The target is the ribosomal processing cysteine protease Prp from Ruminococcus.

Target sequence: MTKVDFLLHDGLITGFTITDHAEYGEEGSDILCAAISSAAYMTVNTITDILGIVVGVEVKDGYMEVKLEEEDAPKAKTILDGFQLHIQGLKEEYDEFIKIKISEV

Starting minibinder: GHDSDDDDEDDIERVFEFQIRNFIRALKRAAEENDDDDEDIVEAMAELMERYFPTFIEKLQAAAGMEFSDDEAEEFEEILYDAMRELAG

This is the structural model for those sequences.
């Protein structure tokens, strides 16, 4: 199971975390984890390489954290909203493999 | 091939296609809701998908514990380009 936590401030996504190595019952859960992490990297790279915004990224075993400055969050709103809608769509299709959380920061 | 082994490639391809199409649709929806130019966003995503396509394939291979043939890699690439055509002119 992969857990995606969206970090909100004043109704804007300012970051997200991706955590949890799902217990391996089947290789299919690893494929979905790879899909989610790839989408997260695409989101980050769009923000950094296309929008030119500095993004704080921390990656370690089974954990990825992405954070923007509050003043930059509005500039990346559409990309971050799109990523959230994407994760929601993945959860609708693969419900038992994904957990979504919203956290105020 | 074998029912138990061959199903893994079909599952991988299904997840890959679903993700690509779902992500593109999600970005267009977000752009519309935010009154943004979705053409700019789609163009940016298409550039990134081409740039990171080999990385996606490597991650999928690692997750599946298998190595894709040239034909299988071409199939994933066709899925990517079909999805980009659906969104871009």
């Amino acid at each position: 199971m992969t857990k995606v936590d969206f970090l909100l401030h004043d109704g804007l996504i300012t970051g997200f975390t991706i955590t949890d190595h799902a217990e391996y019952g089947e290789e299919g859960s690893d494929i979905l984890c790879a899909a989610i992490s790839s989408a997260a990297y695409m989101t980050v790279n769009t923000i950094t390489d296309i929008l030119g915004i500095v993004v704080g990224v921390e990656v370690k075993d089974g954990y990825m954290e992405v954070k923007l400055e509050e003043e930059d969050a509005p500039k990346a709103k559409t990309i971050l909203d799109g990523f959230q809608l994407h994760i929601q769509g993945l959860k609708e299709e693969y419900d038992e493999f994904i957990k979504i959380k919203i956290s105020e920061v | 091939g074998h029912d138990s082994d061959d199903d893994d490639e079909d599952d991988i391809e299904r997840v890959f296609e679903f993700q690509i199409r779902n992500f593109i649709r999600a970005l267009k929806r977000a752009a519309e809701e935010n009154d943004d130019d979705d053409e700019d966003i789609v163009e940016a995503m298409a550039e990134l998908m081409e740039r990171y396509f080999p990385t996606f394939i490597e991650k999928l291979q690692a997750a599946a514990g298998m190595e894709f043939s040239d034909d299988e890699a071409e199939e994933f690439e066709e899925i990517l380009y079909d999805a980009m055509r659906e969104l871009a002119g």

All structures and binding effects here are computed, and only experiments could confirm them.

## Mutant 1

In the binder's first helix, Q19 hydrogen-bonds to target A35 and H86, and N22 to H86. What verdict would you give Q19A with N22M against the starting design, our first baseline?

Prediction: Very unfavourable; binding drops sharply. A19 hardly reaches the target, and M22 lies against target G89 and L90. Losing the hydrogen bonds at both positions together may explain the drop.

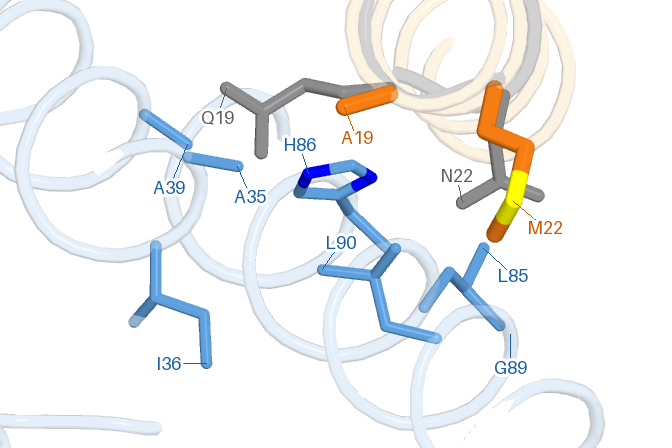
Q19A and N22M near target A35, H86, G89 and L90, with old side chains gray, new ones orange and target residues blue. Throughout, dashed lines are the polar contacts of just the one model drawn; only those that persist from model to model count as bonds in the text.

## Mutant 2

Binder N22 bonds to the side chain and backbone of target H86, while F56, in the binder's second helix, rests on target S38 and M42. Where does N22T with F56I stand relative to the baseline?

Prediction: Behind it. T22 keeps only the side-chain bond, and I56 scarcely meets its partners. Both shorter, branched residues probably reach less well.

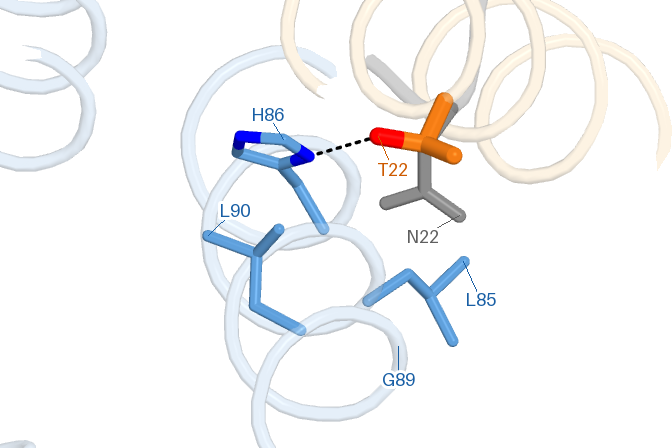
N22T beside target L85, H86, G89 and L90.

## Mutant 3

Binder Q19 bonds to target A35 and H86; K59 only grazes target A34, S37, S38 and Y41. Before we order Q19M with K59M, does it hurt binding?

Prediction: No, it is essentially neutral, and the baseline stays. M19 packs against A35 and H86, and M59 against A34 and S37. Packing may offset the lost hydrogen bonds.

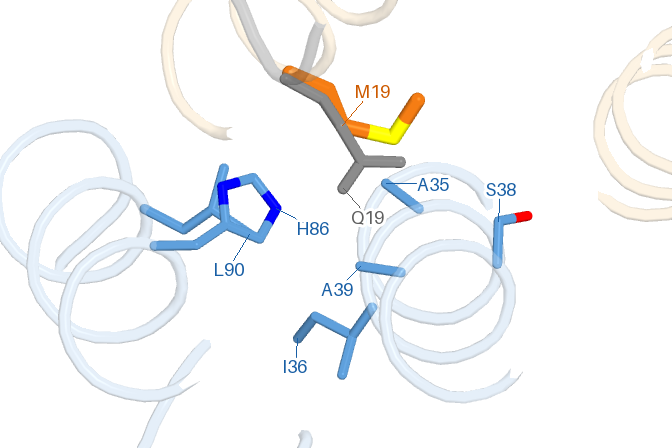
Q19M among target A35, S38, A39 and H86.

## Mutant 4

Binder I12, V15 and A63 touch target I31, with V15 also on Y94 and A63 on D30. Binder F18 covers target G89, L90 and E93. How would you characterise I12V, V15M, F18E and A63Y together?

Prediction: Impaired binding. The pose shifts, Y63 lies on target A34, S37 and Y41, and binder Q19 loses its hydrogen bonds. E18 puts a negative charge near target E93, a plausible but unisolated cause.

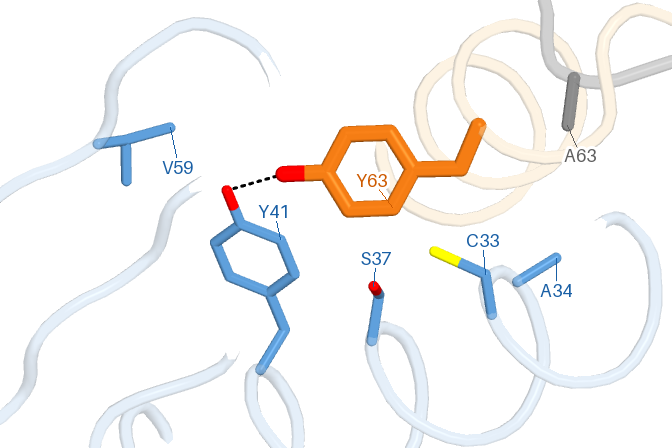
A63Y near target A34, S37 and Y41, with the old binder laid onto the new pose.

## Mutant 5

Binder Q19 bonds to target A35 and H86, while L60 just brushes target I31. What is your verdict on Q19E with L60Y?

Prediction: Favourable; binding goes up, and this becomes the baseline. E19 bonds to target S38 and the A39 backbone, and Y60 spreads over target I31, A34 and A35. Either the carboxylate's new bonds or the ring's wider nonpolar coverage could be responsible.

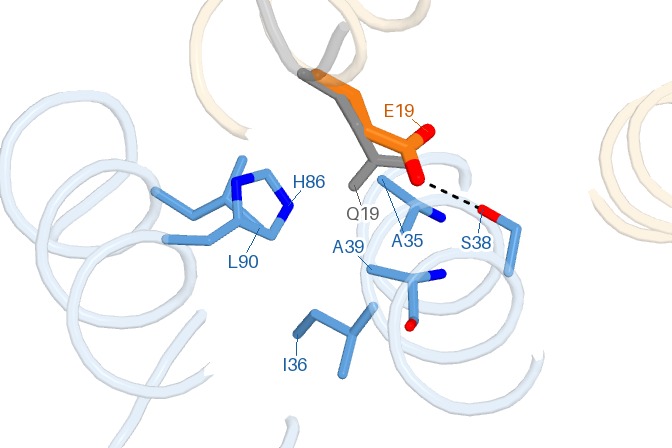
Q19E among target A35, S38, A39 and H86.

## Mutant 6

Binder N22 bonds to target H86, L27 touches target I79 and G82, N34 bonds to target T78 and D81, and Y60 covers target I31, A34 and A35. Where do N22H, L27V, N34W and Y60M leave the design?

Prediction: Far behind the baseline. V27 keeps its partners, but H22 loses the H86 backbone bond, W34 merely leans on target K77, and M60 retains only A34. Binder E19 loses its bonds too, so the damage is probably cumulative.

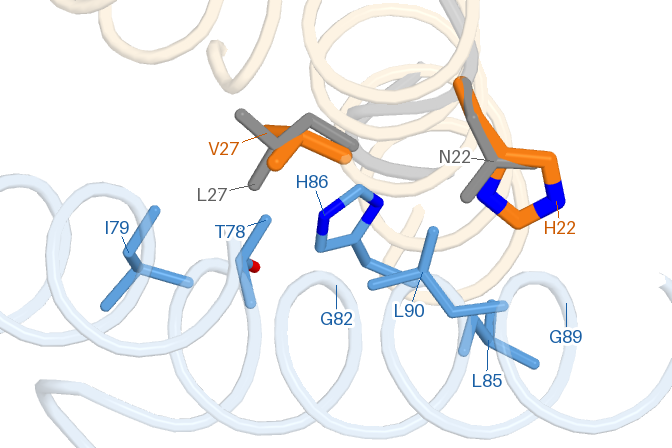
N22H and L27V near target I79, G82, H86 and G89.

## Mutant 7

Binder I12 touches target I31, and N22 bonds to target H86. Binder L48 and M49 share target M42, with L48 also on N45, T46 and I50. Does combining I12A, N22L, L48Q and M49H hurt binding?

Prediction: No, it changes little, and the baseline stays. A12 nearly loses I31, L22 packs against target H86, G89 and L90, and H49 stays on M42. Q48 bonds to target D49 and the N45 backbone, so gains may be masking losses.

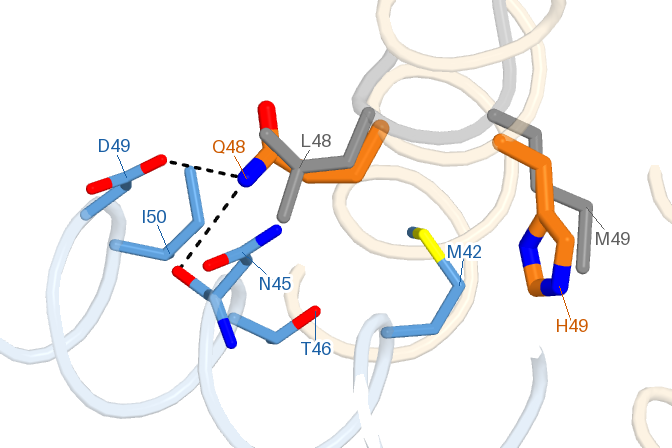
L48Q and M49H facing target M42, N45, T46, D49 and I50.

## Mutant 8

Binder F23 sits against target A39, F83 and H86, and L48 against target M42, N45, T46 and I50. Binder F56 touches target S38 and M42, while K59 bonds to target S37. Characterise the outcome of F23Y, L48M, F56M and K59P.

Prediction: Improved binding, giving a new baseline. Y23 bonds to the side chain and backbone of target T43, M48 reaches target D49, M56's backbone bonds to S38, and P59 packs against target A34, S37 and S38. Tyrosine plausibly helps by adding a hydroxyl while keeping the ring, though no substitution is tested alone.

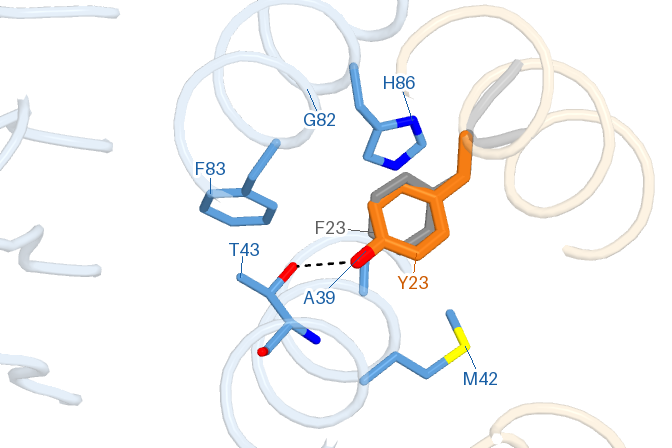
F23Y among target A39, M42, T43, F83 and H86.

## Mutant 9

Binder E19 bonds to target S38 and A39, R29 touches target L85, N34 bonds to target K77, T78 and D81, and R51 skims target D49. What verdict would you give E19D, R29H, N34M and R51I?

Prediction: Neutral; binding is flat, so none is kept. D19 bonds to target H86 instead, H29 stays on L85, M34 packs against K77 and T78, and I51 has no steady partner. The new contacts may substitute for the old.

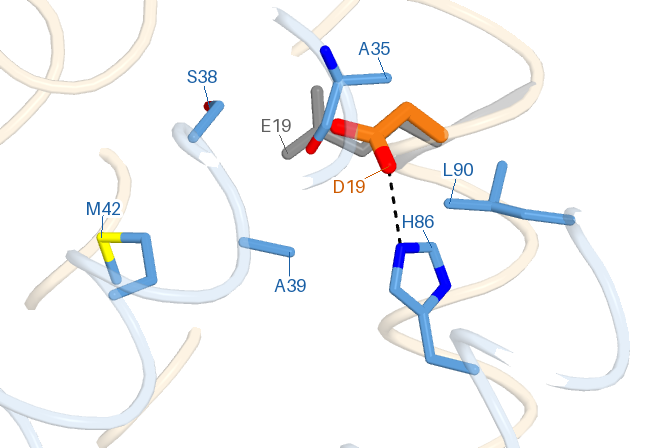
E19D near target A35, S38, A39 and H86.

## Mutant 10

Binder N22 hydrogen-bonds to both the side chain and backbone of target H86. Where does N22E alone stand?

Prediction: Behind the baseline. E22 touches target H86 and G89 without hydrogen bonding, and binder V15, F18 and Y23 lose some packing. Asparagine's amide can donate to a backbone carbonyl, whereas a carboxylate cannot, which likely matters here.

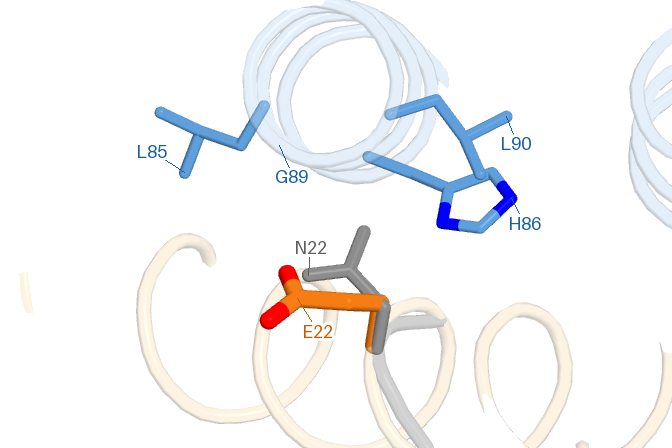
N22E beside target H86 and G89.

## Mutant 11

Binder A63, in the second helix, touches target D30. Before A63F goes on the order sheet, does it hurt binding?

Prediction: No, it is about neutral, and A63 stays. The ring adds target I31, but binder V15 and F18 lose contact with target Y94 and G89, respectively, perhaps cancelling the gain.

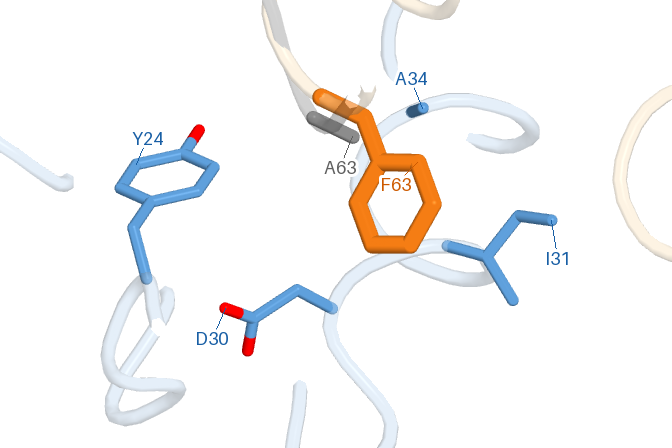
A63F near target D30, I31 and A34.

## Mutant 12

Binder A30, in the first helix, rests on target T78 and D81. How would you characterise A30I?

Prediction: Essentially unchanged binding, so A30 stays. Isoleucine also reaches target G82 and L85, while binder N34 loses its bond to D81. Extra packing seems to come at a polar contact's expense.

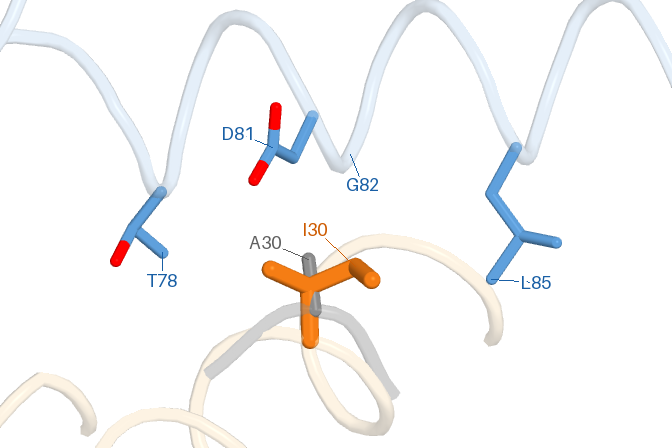
A30I facing target T78, D81, G82 and L85.

## Mutant 13

Binder I20, in the first helix, has no lasting contact with the target. What is your verdict on I20K?

Prediction: Favourable; binding rises, and the mutant becomes the baseline. K20 bonds to target S38, while binder E19 gives up that partner and packs against target L90. Lysine's length and donor tip probably let a previously idle position reach the serine hydroxyl.

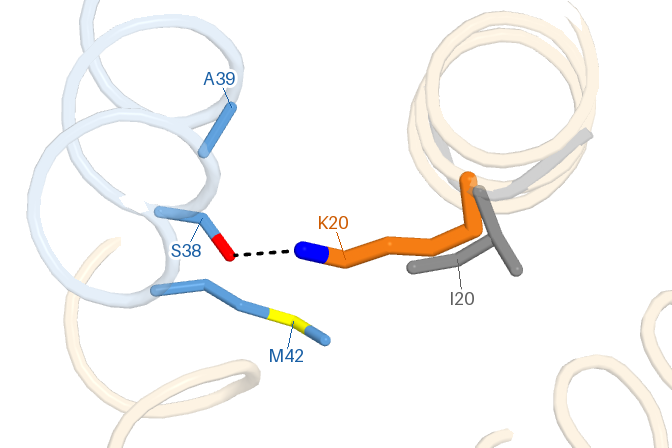
I20K near target S38, A39 and M42.

## Mutant 14

Binder E19 touches target A35, H86 and L90, and A31 grazes target T78. Binder M48 covers target M42, N45, T46, D49 and I50, and P59 meets target A34, S37 and S38. Where do E19K, A31L, M48L and P59D stand together?

Prediction: Far behind the baseline. No reliable binding arrangement emerges, so contacts cannot explain the result. Reversing the charge at 19 and introducing one at 59 are possible causes.

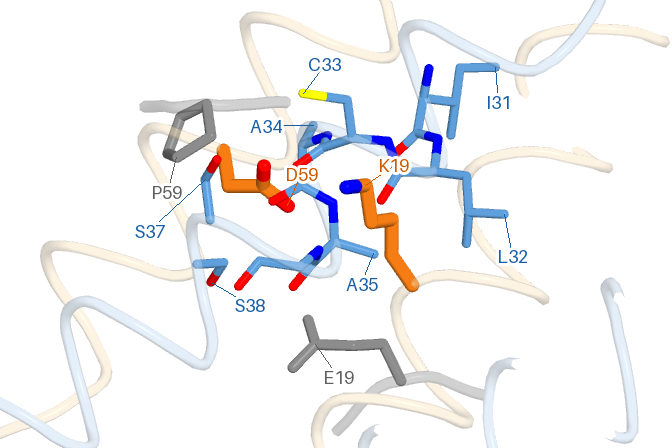
E19K and P59D near target A34, A35, S37 and S38, with the mutant laid onto the earlier design's pose.

## Mutant 15

Binder V15 touches target I31, N22 bonds to target H86, E33 brushes target L85, and A44 meets target I50. Would V15P, N22Y, E33L and A44W hurt binding?

Prediction: Yes, binding suffers badly. P15 loses I31, Y22 leaves H86 for target G89, L90 and E93, and L33 remains marginal. W44 gains target T46, L51 and I79, but the lost H86 bonds and proline's tendency to distort helices may outweigh that.

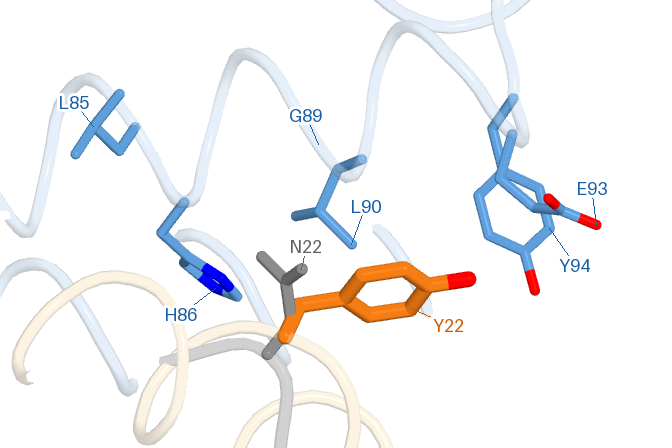
N22Y near target H86, G89, L90 and E93.

## Mutant 16

Binder E19 packs against target A35, H86 and L90, and A26 against target L85 and H86. Characterise the outcome of E19I with A26G.

Prediction: Severely impaired binding, with no dependable pose from which to read contacts. Branched isoleucine may fit poorly where unbranched methionine was tolerated, or glycine may loosen the helix.

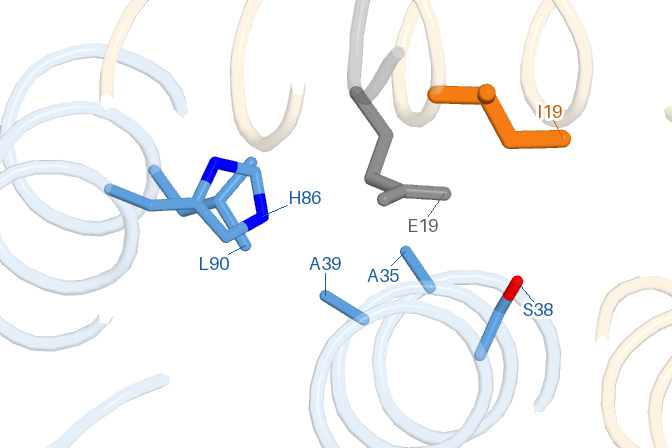
E19I near target A35, H86 and L90, with the mutant laid onto the earlier design's pose.

## Mutant 17

Binder N22 bonds to target H86 and touches target G89. What verdict would you give N22I alone?

Prediction: Unfavourable; binding goes down. I22 packs against target H86, G89 and L90 but cannot hydrogen-bond through its side chain. Packing alone seems a poor replacement, although leucine was tolerated alongside other changes in mutant 7.

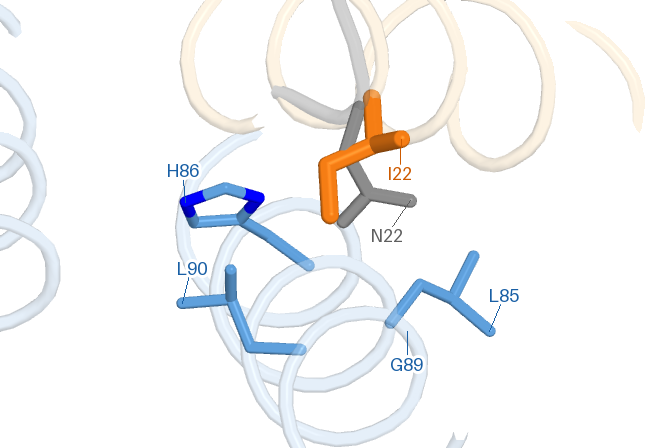
N22I beside target H86, G89 and L90.

## Mutant 18

Binder D11 only skims target I31, while N22 bonds to target H86. Where does D11L with N22I stand?

Prediction: Far behind the baseline. L11 remains marginal and I22 again lacks the H86 bonds. Binder I12 also loses target I31, and Y23 its bond to the target's T43 backbone. D11L appears to add a cost beyond N22I, though its own contacts do not show why.

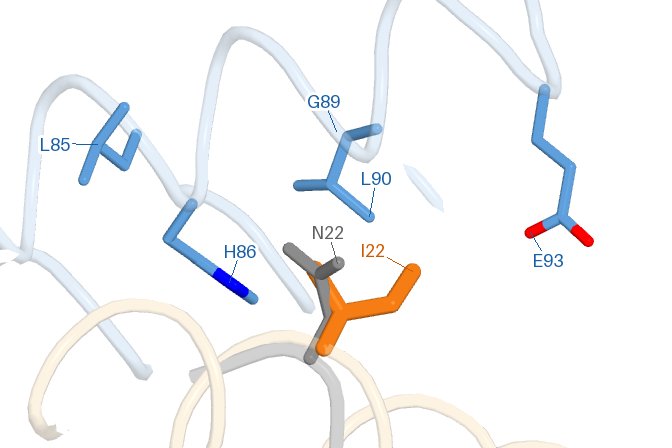
N22I near target H86, G89, L90 and E93.

## What the target wants

The best design is mutant 13, carrying Q19E, I20K, F23Y, L48M, F56M, K59P and L60Y. It is predicted to bind far better than the start, with a confidently modelled interface.

Final minibinder: GHDSDDDDEDDIERVFEFEKRNYIRALKRAAEENDDDDEDIVEAMAEMMERYFPTMIEPYQAAAGMEFSDDEAEEFEEILYDAMRELAG

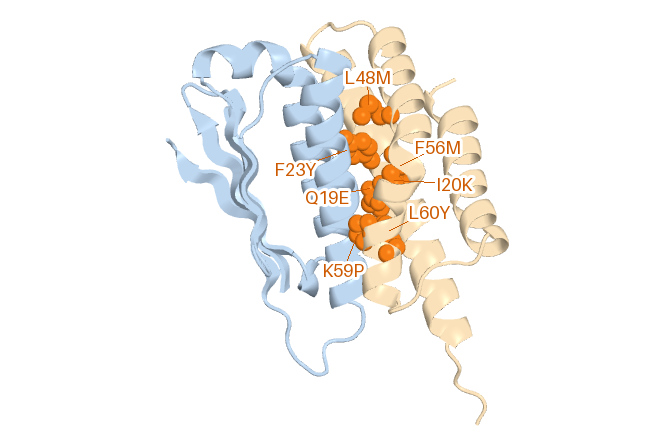
The final complex, with the target pale blue, the binder pale orange and side chains that differ from the start as orange spheres.

The predictions favor a first helix centred on target H86. Binder position 22 prefers asparagine, which bonds to that histidine's side chain and backbone. Beside it, they favor a long donor such as K20 for target S38, and a hydroxyl-bearing ring such as Y23 for target M42 and T43. Glutamate suits binder position 19, though aspartate and methionine are tolerated in combinations. Binder F18 covers target L90, E93 and Y94, while N34 and D36 supply hydrogen bonds around target T78.

On the second helix, the favored design is largely nonpolar: M48 across target M42 to I50, M56 on target M42, and P59 and Y60 around target A34, with Y60 reaching I31. Like E19 and Y23, these arrived in groups, so their individual worth is uncertain.

The predictions argue against glutamate or isoleucine at binder position 22. More tentatively, they discourage an acid facing target E93, lysine or isoleucine at 19, leucine at 11, and proline or glycine within the first helix. Extra bulk at 30 or 63 adds contacts without a predicted gain in binding.